# Side-chain replacements in a minibinder against a Paracoccus DUF2218 protein

The target was a DUF2218 domain-containing protein from Paracoccus, or possibly one domain of it, and the binder was an 84-residue minibinder.

Target sequence: MQEQSLRTGRFETPNAAKYVTQLCKHFGHKVPASIEGNRGQVTFAIGAAVMVADDAALTVTLSGSDAEALAQMQQTIDDHLQRFAFREDFSGMTWGAAT

Starting binder: PEEIAEKLLEALENNEGYEKFLYEQLEEAEENPSEEALEIAEKLLKVIKKYVKKLSKSSPDSDMYDFLRDMVDEFEEIIEELKQ

Structure prediction before any mutation:
Amino acid sequence: MQEQSLRTGRFETPNAAKYVTQLCKHFGHKVPASIEGNRGQVTFAIGAAVMVADDAALTVTLSGSDAEALAQMQQTIDDHLQRFAFREDFSGMTWGAAT
Amino acid sequence: PEEIAEKLLEALENNEGYEKFLYEQLEEAEENPSEEALEIAEKLLKVIKKYVKKLSKSSPDSDMYDFLRDMVDEFEEIIEELKQ
């Protein structure tokens, strides 16, 4: 395994920029987080998330040391989007293996 | 508006039901914007902020504190939208 593994999730929504803000504000209470324009970054103890919004989708790229770290961060992102996307029928991001 | 704020206070004191209650209030304000919705949102935000301040000292690691900090952000945003 390389030093870091990547995984990318996508959620098609017109509200992606709002979710980047919500995710960064929420996690920023506990861990380093920043937002610039439509891009956000959160540094977890077990890895990192980079979040990018455009007018069609939210894209989250996770980096972590192994599959367990990636799975934990995936669940964390999905759980919080479930709360924030209360107006939509959110059922989890479409996570795939990213290169 | 005072009745809704009292319901929130009761749910917070009982440590039960406040999450569902607050999400329902956000949804109602988005679906039925009005001066009354704005007044309600502002009163709820005041209660939320009071509890956040209290919990920041007594229970900063609690689930309630974590959730209510998010709700400050949500209610500030909906209030701004309602003022438009």
């Amino acid at each position: 395994m390389q030093e870091q593994s990547l995984r990318t999730g996508r959620f098609e929504t017109p509200n992606a920029a709002k979710y980047v803000t919500q995710l960064c504000k929420h996690f920023g209470h506990k861990v380093p987080a920043s937002i610039e324009g439509n891009r956000g970054q959160v540094t977890f103890a077990i890895g990192a998330a980079v979040m990018v919004a455009d007018d069609a989708a939210l894209t989250v790229t996770l980096s972590g040391s192994d599959a367990e770290a990636l799975a934990q961060m995936q669940q964390t992102i999905d759980d919080h989007l479930q709360r924030f996307a209360f107006r939509e029928d959110f059922s989890g991001m479409t996570w795939g293996a990213a290169t | 508006p005072e009745e809704i704020a009292e319901k929130l206070l009761e749910a917070l004191e009982n440590n039960e039901g406040y999450e569902k209650f607050l999400y329902e209030q956000l949804e109602e304000a988005e679906e039925n914007p009005s001066e009354e919705a704005l007044e309600i949102a502002e009163k709820l935000l005041k209660v939320i902020k009071k509890y956040v301040k209290k919990l920041s000292k007594s229970s900063p690691d609690s689930d309630m504190y974590d959730f209510l900090r998010d709700m400050v952000d949500e209610f500030e945003e909906i209030i701004e939208e309602l003022k438009q």

The site comprised target residues K18, Q22, K25, H26, H29, K30, R83 and F84 in helices, with F86 and R87 in loops. Every structure and every verdict on binding here came from prediction, not measurement.

The starting binder met the site with two helices. On helix 2, Y23 and E30 lay against target F86, and E30 also formed a salt bridge with target R87. On helix 4, D66 paired with target K30, R69 hydrogen-bonded to target H29, and E74 to target Q22. Binder D70 made both a hydrogen bond to target H26 and a salt bridge with target R83.

Each candidate was built from the best design so far, the incumbent, and compared with it.

## 1. D73T

There was reason to expect that D73T made binding weaker. On helix 4, D73 had only grazed target K25 and H29, yet the threonine variant could not be placed reliably on the target. Losing a negative charge near a lysine may have mattered more than such light contact suggested.

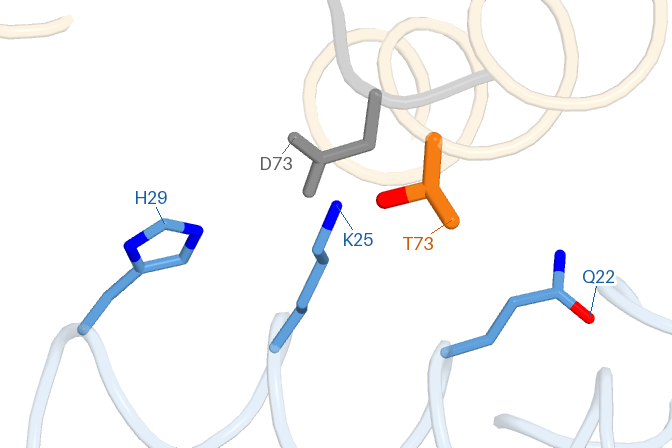
D73T beside target Q22, K25 and H29, with the old side chain gray, the new one orange and target residues blue. Only one of the repeated predictions is pictured each time, with dashes for its possible hydrogen bonds; some don't hold up in repeat predictions, and the text doesn't count them.

## 2. E27P + D66A

Given E27P + D66A, the candidate was expected to fall short of the incumbent in binding. Binder E27, on helix 2, had brushed target F86, while D66 had paired with target K30. No dependable complex emerged. Proline can disrupt a helix and alanine cannot form a salt bridge, so either could have been responsible.

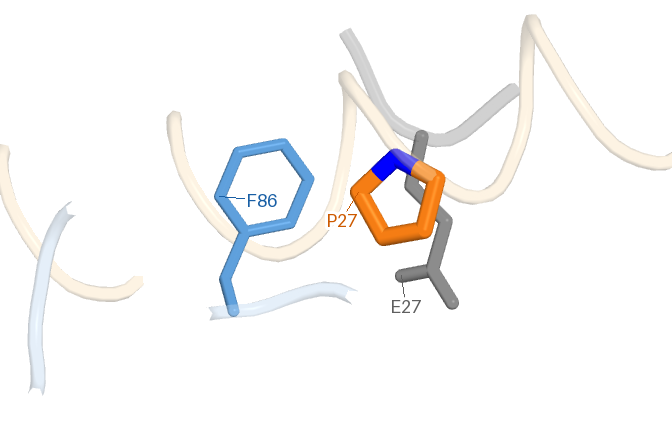
E27P beside target F86.

## 3. E27Y + D66K

The complex bearing E27Y + D66K was predicted to be looser than the incumbent's. Its arrangement was uncertain, leaving open whether tyrosine could use the ring of target F86. Lysine at binder position 66 may have repelled target K30, but that replacement was not tested alone.

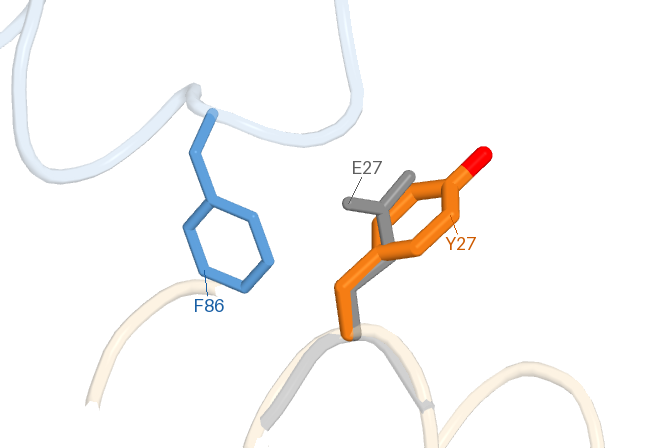
E27Y near target F86, with the variant laid onto the earlier pose.

## 4. E30K + E74R

E30K + E74R was expected to weaken binding. The binder gave up the glutamates that had engaged target R87 and Q22, and no trustworthy pose was found. Two charge reversals plausibly suited this lysine- and arginine-rich surface poorly. The starting design remained the incumbent.

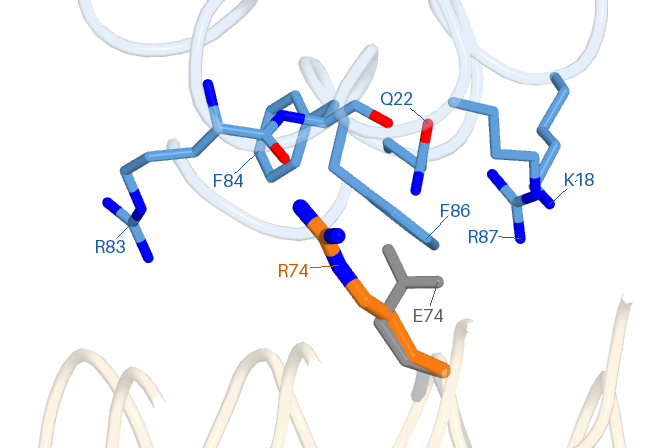
E74R among target K18, Q22, F86 and R87, with the variant laid onto the earlier pose.

## 5. E74N

Given E74N, the candidate was expected to surpass the incumbent in binding, and the replacement was carried forward. Where glutamate had hydrogen-bonded to target Q22, the shorter, neutral asparagine bonded to the backbone of target R83 and rested against F86.

The whole binder shifted. Its F67 gained packing against target R83, and its D70 against R83 and F84, while its Y23 left target F86. The benefit may therefore have come from the new seating as much as from the asparagine's own contacts.

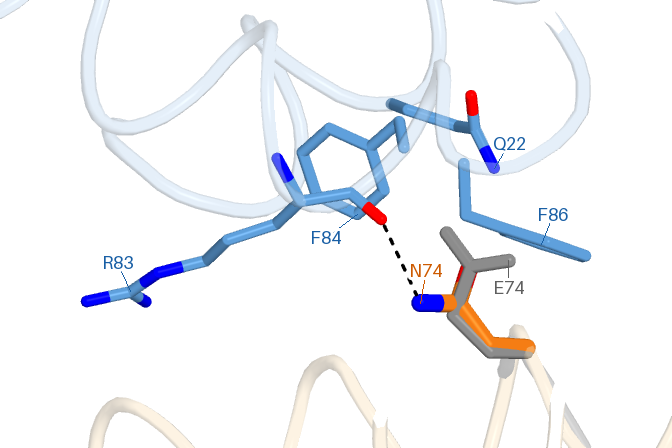
E74N with target Q22, R83, F84 and F86, the old binder laid onto the new pose.

## 6. P1S + Y23Q + E39K

With P1S + Y23Q + E39K, the modelled complex was likely tighter, and all three were kept. Binder Y23 had by now been lying against target R83, whereas the smaller glutamine only skimmed target Q82 and R83. Position 1, in a loop, and position 39, on helix 3, had no lasting target contact before or after. The contacts did not explain the gain.

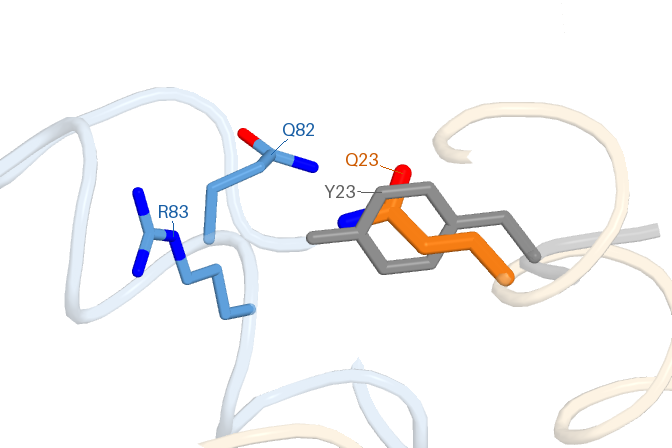
Y23Q beside target Q82 and R83.

## 7. D70L + N74K

There was reason to expect that D70L + N74K made binding much weaker. Binder D70 had held a hydrogen bond to target H26 and a salt bridge with R83, while binder N74 had bonded to the R83 backbone. The candidate could not be positioned with confidence. Leucine can make neither of aspartate's polar interactions, and lysine probably added an unwelcome charge near the target's arginines.

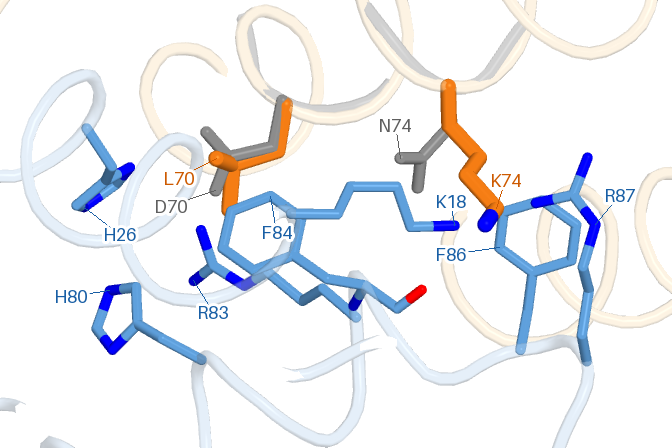
D70L + N74K near target K18, R83, F84, F86 and R87, with the variant laid onto the earlier pose.

## 8. E81K

Given E81K, the candidate was expected to fall far short of the incumbent in binding. Near the end of helix 4, E81 had formed a salt bridge with target R87, and reversing its charge left no reliable pose. An attraction had presumably become a repulsion.

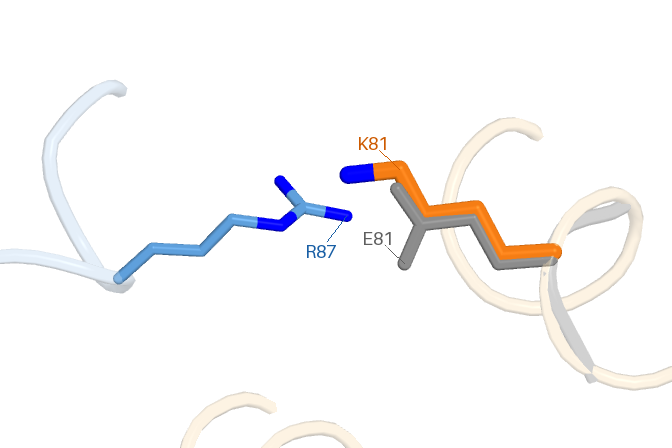
E81K beside target R87, with the variant laid onto the earlier pose.

## 9. E30D + D70E

The complex bearing E30D + D70E was predicted to be far looser. Binder E30 had paired with target R87, and binder D70 had fitted against target H26, R83 and F84. Both charges were preserved, yet no convincing complex formed in the model. This suggested that side-chain length mattered at one or both positions, since a single methylene group changes where a carboxylate can reach.

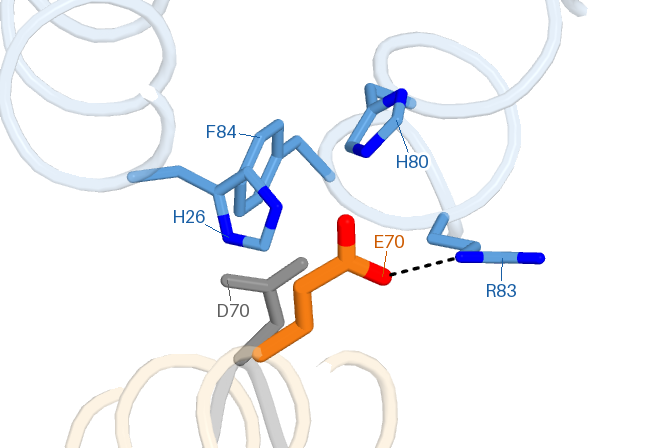
D70E among target H26, H80, R83 and F84.

## 10. E27L + A29I + N74E

E27L + A29I + N74E was expected to strengthen binding, and this candidate became the incumbent. Binder L27 lay against target F86 and R87, where glutamate had scarcely reached F86; a nonpolar side chain plausibly suited that ring. Position 29, also on helix 2, stayed out of steady contact.

The restored binder E74 traded asparagine's contacts for salt bridges with target K18 and R87 and a hydrogen bond to Q22. Elsewhere, binder Q23 gained packing against target F86, D70 lost its packing against target R83, and E77 lost its bridges to target K18 and R87. Glutamate had earlier lost to asparagine at position 74, so its value may have depended on its neighbours, or the other replacements may have supplied the gain.

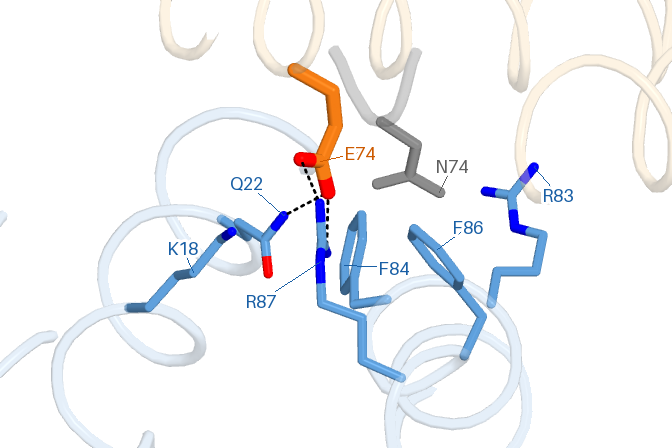
N74E among target K18, Q22, R83, F86 and R87.

## 11. D70Q

Given D70Q, the candidate was expected to bind less well than the incumbent. Glutamine bonded to the backbone of target R83 and lay against R83 and F84, but gave up aspartate's hydrogen bond to H26 and salt bridge with R83. Binder D66 also lost a bridge to target R83 while gaining contact with H26. The new contacts apparently did not repay those lost.

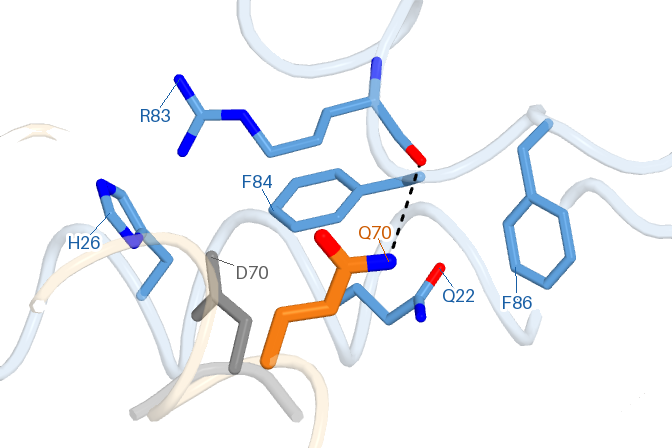
D70Q among target Q22, H26, R83, F84 and F86.

## 12. F67M + E74Q + E77G

With F67M + E74Q + E77G, all on helix 4, the computed complex was likely looser. Position 67 grazed target R83 with either side chain. Binder Q74 kept only faint contacts in place of two salt bridges and a hydrogen bond, and G77 lost a light touch on target K18. The missing charges were a plausible cause, though glycine may also have destabilized the helix.

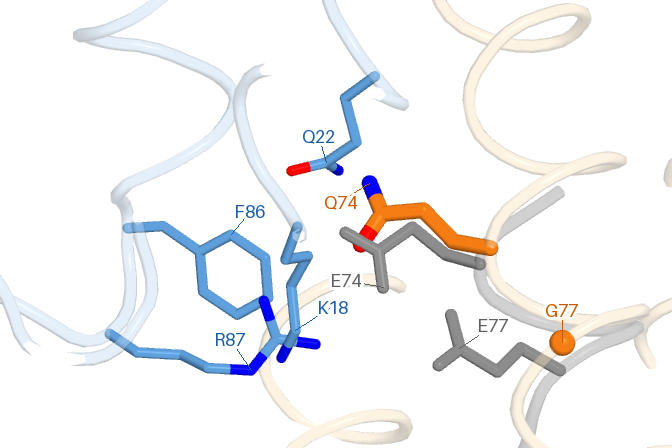
E74Q + E77G near target K18, Q22, F86 and R87.

## 13. L26I + I78V

There was reason to expect that L26I + I78V made binding stronger, and both were retained. On helix 2, I26 rested against target F86 as leucine had. On helix 4, V78 just reached target R87, where isoleucine had made no steady contact. Binder E77 regained its bridge to target K18, while D66 lost its bridge to target R83. Subtle repacking may have helped, but the contacts gave no clear cause.

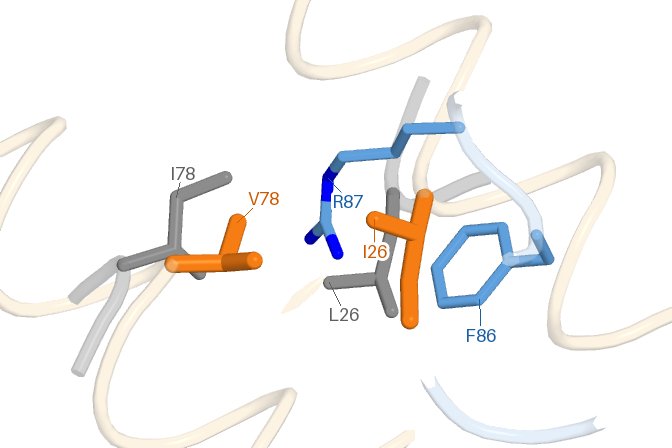
L26I + I78V beside target F86 and R87.

## 14. E31K

Given E31K, the candidate was expected to outdo the incumbent in binding, and took its place. Neither side chain at this helix 2 position touched the target consistently, so contacts offered no explanation. Added positive charge was evidently not penalized everywhere on the binder.

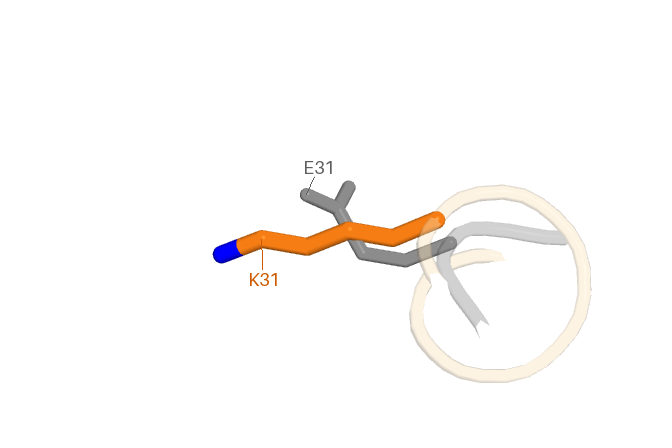
E31K, with no target residue close enough to be drawn.

## 15. Q23H + E74P

The complex bearing Q23H + E74P was predicted to be much looser. Histidine stayed against target F86 but lost the hydrogen bond that binder Q23 had by then made to the target R83 backbone. Proline merely brushed target Q22, giving up the bridges to K18 and R87, and may have distorted helix 4. Binder D73 also lost packing against target K25, and binder R69 came near the like-charged target K30.

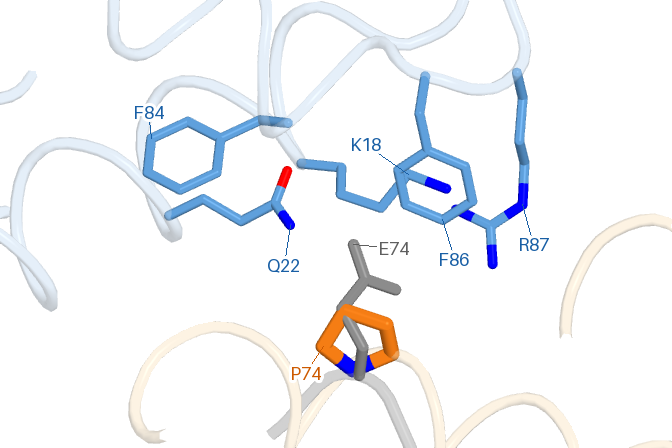
E74P among target K18, Q22, F84, F86 and R87.

## 16. D73G

D73G was expected to weaken binding. In the incumbent, D73 lay against target K25 and formed a salt bridge with it, whereas glycine made no lasting contact. Extra flexibility may have contributed, but threonine had also fared worse here, which pointed to the value of the carboxylate.

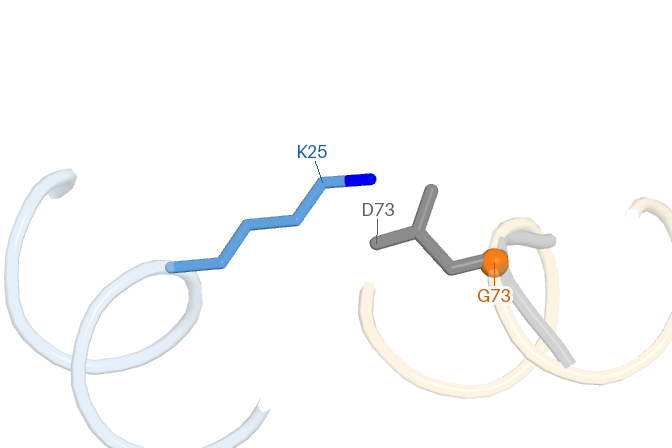
D73G beside target K25.

## 17. D70A + E74F + E77R

Given D70A + E74F + E77R, the candidate was expected to bind far less well than the incumbent. These three helix 4 acids had between them hydrogen-bonded to target H26 and Q22 and paired with K18 and R87. Without them, the binder found no credible placement. Arginine may also have repelled target K18, although the individual costs could not be separated.

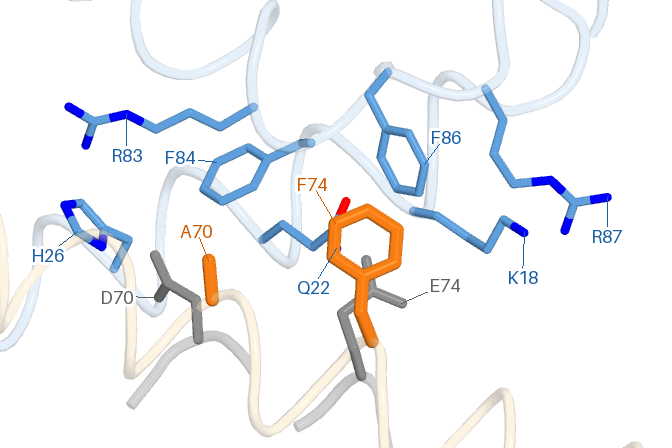
D70A + E74F near target K18, Q22, H26, F84, F86 and R87, with the variant laid onto the earlier pose.

## 18. E74A

With E74A, the modelled complex was likely looser than the incumbent's. Alanine kept none of glutamate's contacts with target K18, Q22, F86 and R87, and neighbouring binder D73 lost its bridge to target K25. This single replacement supported the view that, in this pose, position 74 benefited from a long, charged side chain.

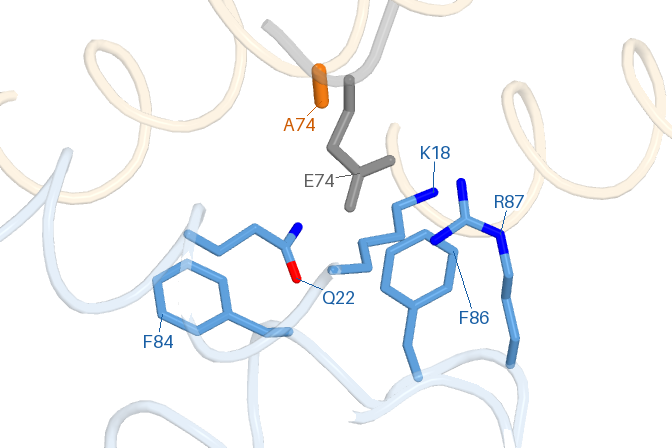
E74A among target K18, Q22, F84, F86 and R87.

## The final design and what the target favored

The best design was candidate 14, predicted to bind far better than the start, with a confidently modelled interface. It carried P1S + Y23Q + L26I + E27L + A29I + E31K + E39K + I78V, position 74 having returned to glutamate.

Final binder: SEEIAEKLLEALENNEGYEKFLQEQILEIEKNPSEEALKIAEKLLKVIKKYVKKLSKSSPDSDMYDFLRDMVDEFEEVIEELKQ

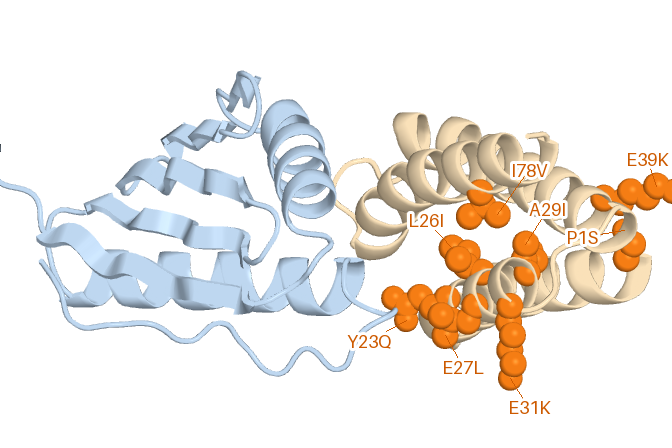
The final complex, with the target pale blue, the binder pale orange and side chains that differ from the start as orange spheres.

The predictions favored an acidic face on binder helix 4. D63 paired with target R83, D66 with K30, D73 with K25 and E77 with K18, while binder R69 hydrogen-bonded to target H29. Position 70 did best as aspartate, against target H26 and F84. Position 74 ended as a glutamate reaching target K18, Q22 and R87, although asparagine had been preferred in the starting background.

On helix 2, the favored design set nonpolar I26 and L27 against target F86. Polar residues flanked them: binder E19 paired with target R83, Q23 bonded to that residue's backbone, and E30 paired with target R87. Several of these choices arrived in groups or were never varied, so their separate worth remained uncertain.

The predictions generally went against candidates that removed or reversed the acids paired with the target, changed the lengths of E30 and D70 together, or put proline or glycine into the contacting helices.